User: Here are a target, a LOG family protein from Desulfurococcaceae, and a helical minibinder.

Target: MKYVGIAAHSKDVSEDLKAKASVFLRELRSKCPNDVALVVGGYWGLMKFVVDEGLSLGFNVVVLPPIEQEDVEFPEKVFVIKTGTSYRVRSVFLARTSDALVVLGGGAGCMQELVTAYTEGKPIFALVGTGMPTDVVVNLPEYLDDRHLAPIKKYLNPVELTSELCRTISERKGRKPLVKHG

Starting binder: GDDEELELAERLAERALSNQNLDSPERIEIVAEVLARIFFGDVEDEEEYERILELLKEILRELVERRRRRRRR

Where do they meet?

Reply: The binder lies across a largely hydrophobic target surface that includes Tyr3, Val62, Phe79, Ile81 and Phe93, bordered by charged residues such as Lys82, Asp99 and Arg175. Nothing here is measured in a lab: structures and effects alike are computed predictions. Each binder mutant is built on and compared with the current lead, the best design so far.

User: How does Arg37Lys affect recognition of the target?

Reply: Predicted recognition is essentially the same, so the starting design stays. In helix 2, lysine keeps arginine's salt bridge to target Asp99 and its packing on Tyr3 and Thr97. It loses contact with target Arg175 and a hydrogen bond to the Thr97 backbone, which suggests those are dispensable.

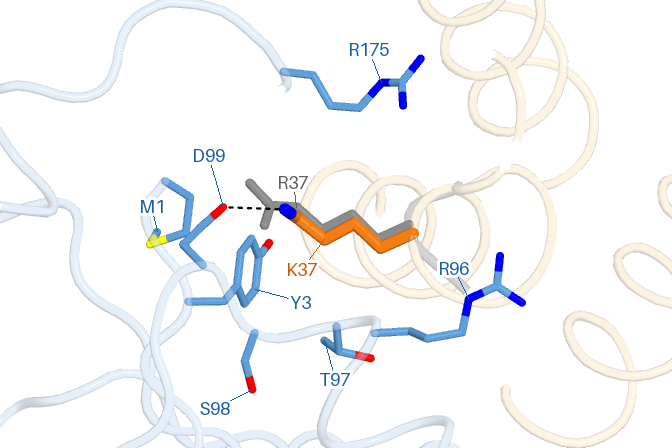
Arg37Lys near target Tyr3, Thr97 and Asp99, with the old side chain gray, the new one orange and target residues blue. Only one of the repeated predictions is pictured each time, with dashes for its possible hydrogen bonds; the text follows the consensus of the predictions, so the two can differ.

User: Evaluate Ile38Ala against the current lead.

Reply: It probably outperforms it by a wide margin, and becomes the current lead. This helix 2 isoleucine packs on target Phe93 and makes a backbone hydrogen bond to Arg96, whereas alanine only grazes them. Elsewhere, binder Arg27 gains a hydrogen bond to the target's Lys77 backbone, binder Ile30 reaches target Met1, and binder Phe39 meets target Thr83. Removing bulk may let the whole helix settle more snugly.

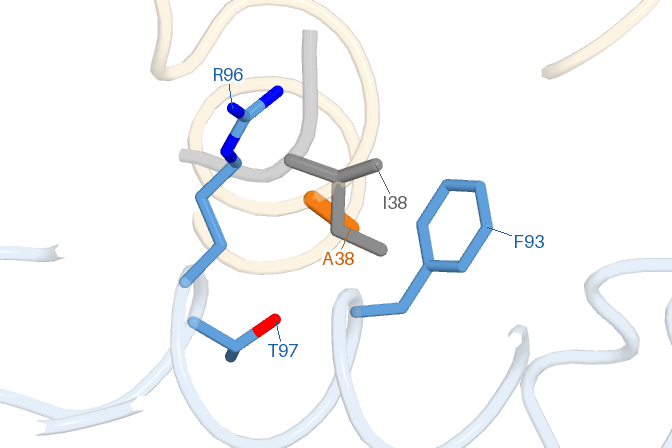
Ile38Ala beside target Phe93, Arg96 and Thr97.

User: What's the verdict on Glu46Gln?

Reply: Neutral: predicted binding is unchanged, and the mutation is dropped. The helix 3 glutamate forms a salt bridge with target Arg175, while uncharged glutamine hardly reaches it. That charge pair apparently contributes little.

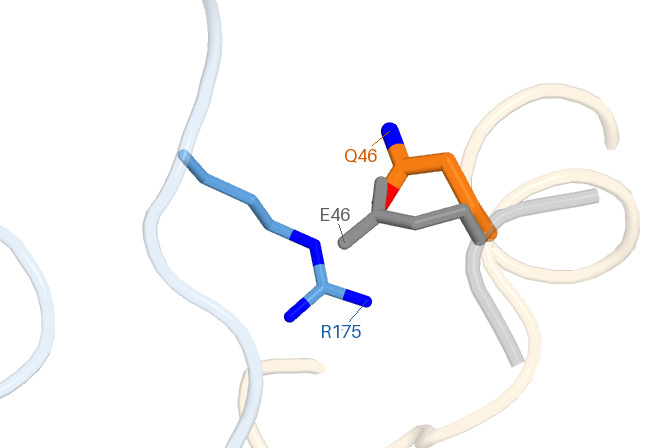
Glu46Gln beside target Arg175.

User: Is the binder predicted to bind better or worse after Glu33Gln?

Reply: Neither, it is expected to be similar, so Glu33 stays. Both side chains reach from helix 2 to pack against and hydrogen-bond with target Tyr3. An amide can do this as well as a carboxylate, so the charge seems unnecessary.

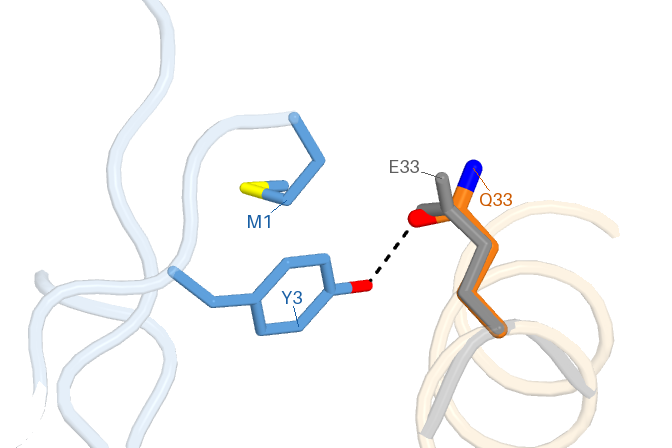
Glu33Gln near target Met1 and Tyr3.

User: Does Asn19Phe strengthen modelled binding?

Reply: No, predicted binding gets weaker, and Asn19 stays. Both residues rest against target Lys82 from helix 1, and binder Arg15 even gains a hydrogen bond to that lysine's backbone. The contacts don't explain the loss, though a large nonpolar ring may suit this charged neighbour poorly.

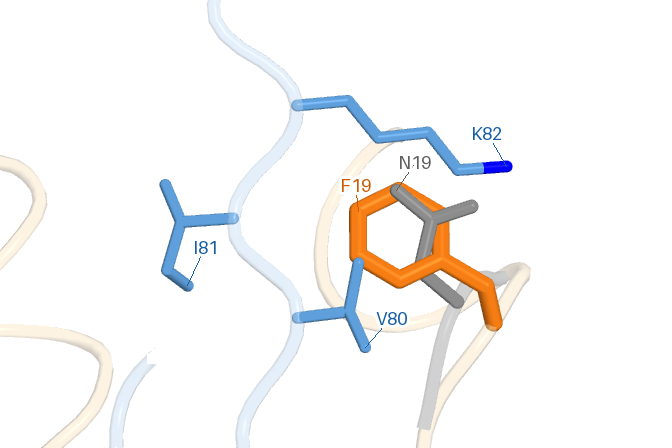
Asn19Phe near target Val80, Ile81 and Lys82.

User: Is the Gln20Phe mutant predicted to bind less well than the current lead?

Reply: Yes, weaker binding is predicted, so it is set aside. From the loop after helix 1, glutamine packs on target Phe79 and hydrogen-bonds to the Val80 backbone. Phenylalanine touches Phe79, Val80 and Ile81 but cannot make that bond, and binder Arg27 also loses its bond to target Lys77. The extra packing apparently cannot replace these polar links.

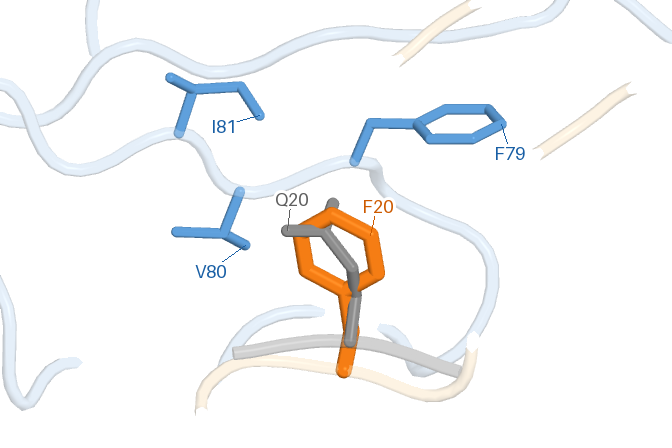
Gln20Phe against target Phe79, Val80 and Ile81.

User: What does Gln20Asn do to recognition?

Reply: Predicted recognition improves, and this mutant becomes the current lead, carrying Ala38 along. Asparagine keeps the hydrogen bond to the target's Val80 backbone and the packing on Phe79, and adds packing on Val80. Being one carbon shorter, it plausibly draws the loop closer while still offering the strand an amide.

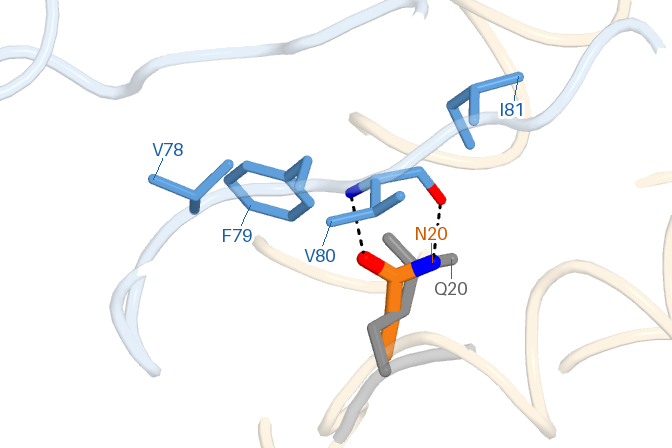
Gln20Asn alongside target Val78, Phe79, Val80 and Ile81.

User: How does Ala16Trp compare with the current lead?

Reply: It probably falls far short, so Ala16 stays. This helix 1 alanine just brushes target Ile81. Tryptophan presses against Ile81 and Lys82, while binder Leu35 loses its own contact with Ile81. The big ring seems to wedge into a space too small for it.

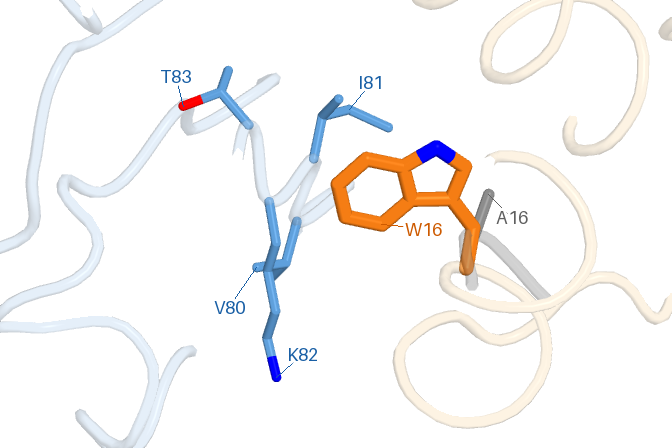
Ala16Trp near target Val80, Ile81, Lys82 and Thr83.

User: And the verdict on Gly41Ala?

Reply: Neutral, with no predicted change in binding, so glycine remains. This residue in the loop after helix 2 keeps its backbone hydrogen bond to target Arg175 either way. Alanine adds packing on target Arg96, and binder Asp42 forms a salt bridge with that arginine, without evident benefit.

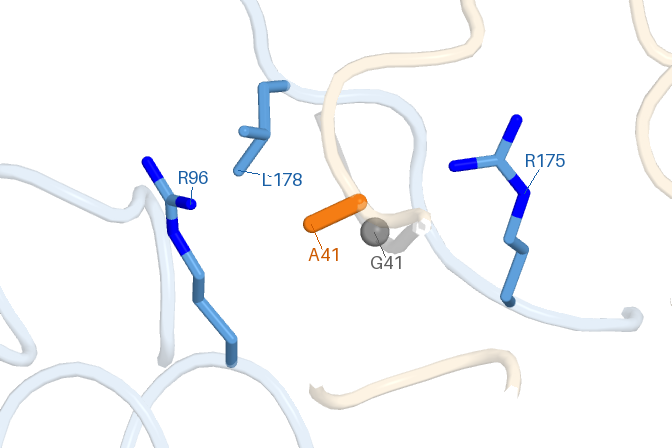
Gly41Ala near target Arg96, Arg175 and Leu178.

User: Is computed binding better or worse with Val31Met?

Reply: Neither, it should be similar by prediction, and Val31 stays. Valine in helix 2 rests on target Phe79, and the longer methionine also reaches Ile81. Binder Phe39 gains contact with Ile81 too, and binder Asp42 pairs with target Arg96, but binder Val34 loses target Thr97. The gains and loss may cancel.

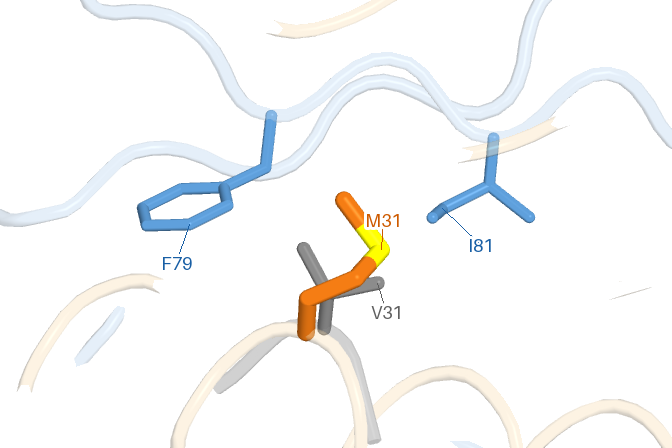
Val31Met against target Phe79 and Ile81.

User: Is Arg37Lys expected to strengthen binding now that Ala38 and Asn20 are in place?

Reply: No, modelled binding stays about the same, and arginine is retained. Lysine again gives up the hydrogen bond to the target's Thr97 backbone while preserving the Asp99 salt bridge and the packing on Tyr3 and Thr97. A long, positive side chain seems sufficient in both backgrounds.

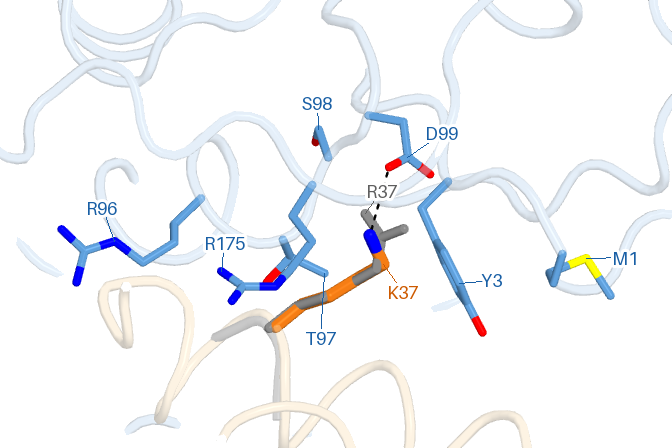
Arg37Lys near target Tyr3, Thr97 and Asp99.

User: Is weaker binding predicted for the Asn19Asp mutant?

Reply: No, comparable binding is expected, and the current lead stands. In that design, Asn19 packs on and hydrogen-bonds to target Lys82. Aspartate trades the hydrogen bond for a salt bridge, but the binder's positive Arg15 also ends up near the lysine, perhaps offsetting the attraction. Both small polar residues fare better here than phenylalanine does.

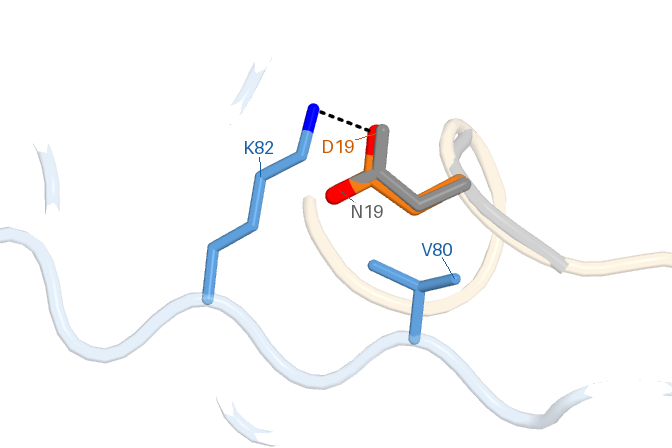
Asn19Asp near target Val80 and Lys82.

User: What effect does Glu50Gln have on recognition?

Reply: Recognition looks essentially the same in the predictions, so Glu50 stays. Neither side chain makes lasting contact with the target from this spot in helix 3, so the lost charge likely goes unnoticed.

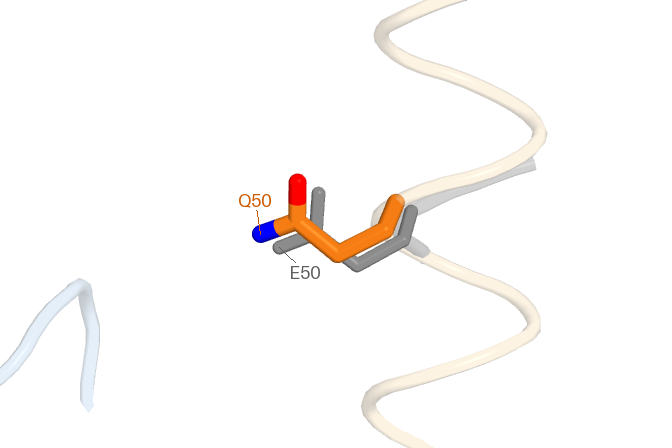
Glu50Gln, with no target residue close enough to draw.

User: Assess Arg67Lys against the current lead.

Reply: It probably matches it, and is not carried forward. The mutation preserves a positive charge far along helix 3, where neither residue consistently touches the target.

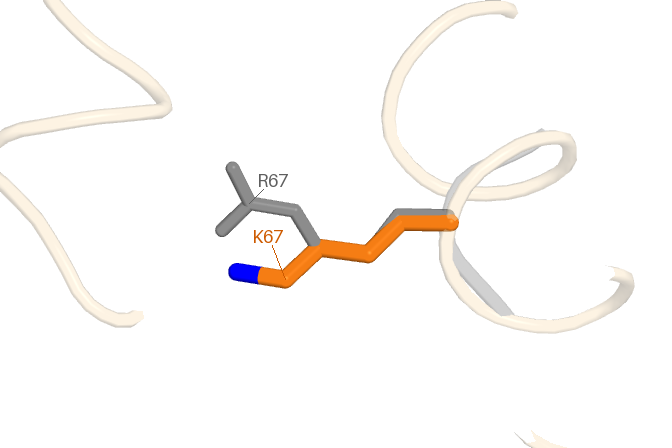
Arg67Lys, with no target residue near enough to show.

User: What's the verdict on Phe39Leu?

Reply: Unfavourable, with much weaker predicted binding, so Phe39 stays. At the end of helix 2, phenylalanine spans target Thr83 and Phe93, while leucine holds only Phe93. Binder Ala38 now packs on Phe93 and binder Asp42 pairs with target Arg96, but these don't make up for it. The broad aromatic ring appears to fill a space that leucine cannot.

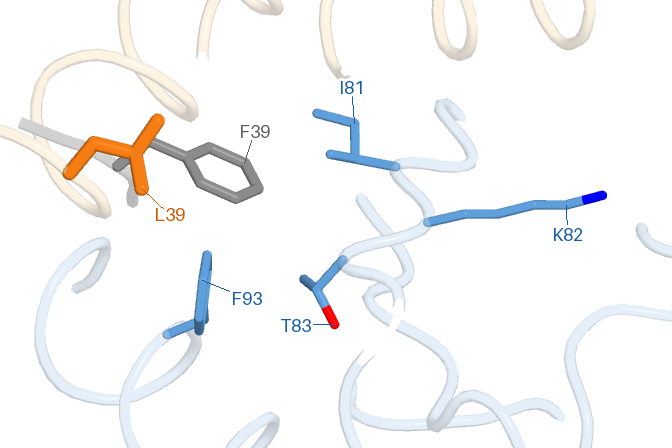
Phe39Leu among target Ile81, Lys82, Thr83 and Phe93.

User: Which design is best overall?

Reply: The one carrying Ile38Ala and Gln20Asn, which is predicted to bind far better than the start, with a confidently modelled interface.

Final binder: GDDEELELAERLAERALSNNNLDSPERIEIVAEVLARAFFGDVEDEEEYERILELLKEILRELVERRRRRRRR

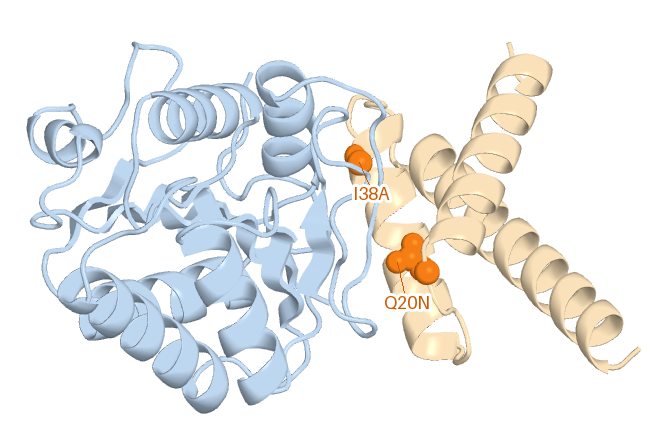
The final complex, with the target pale blue, the binder pale orange and the side chains that differ from the start as orange spheres.

User: What does this target want from a binder?

Reply: The predictions favor a close-fitting helix 2. Binder Ile30, Val31, Val34 and Leu35 cover the target surface around Val62, Phe79 and Ile81, although only Val31 is varied here. Position 38 does best small, while position 39 prefers phenylalanine to leucine for bridging target Thr83 and Phe93. Along the target's strand, binder position 20 favors a short amide that hydrogen-bonds to the Val80 backbone, and position 19 a small polar residue facing Lys82.

The surrounding positions look more forgiving. Binder position 37 takes either arginine or lysine opposite target Asp99, position 33 takes an acid or amide beside target Tyr3, and position 46 can lose its charge. The predictions argue against bulky aromatics at binder positions 16, 19 and 20, and against assuming that an extra contact or salt bridge means a better fit.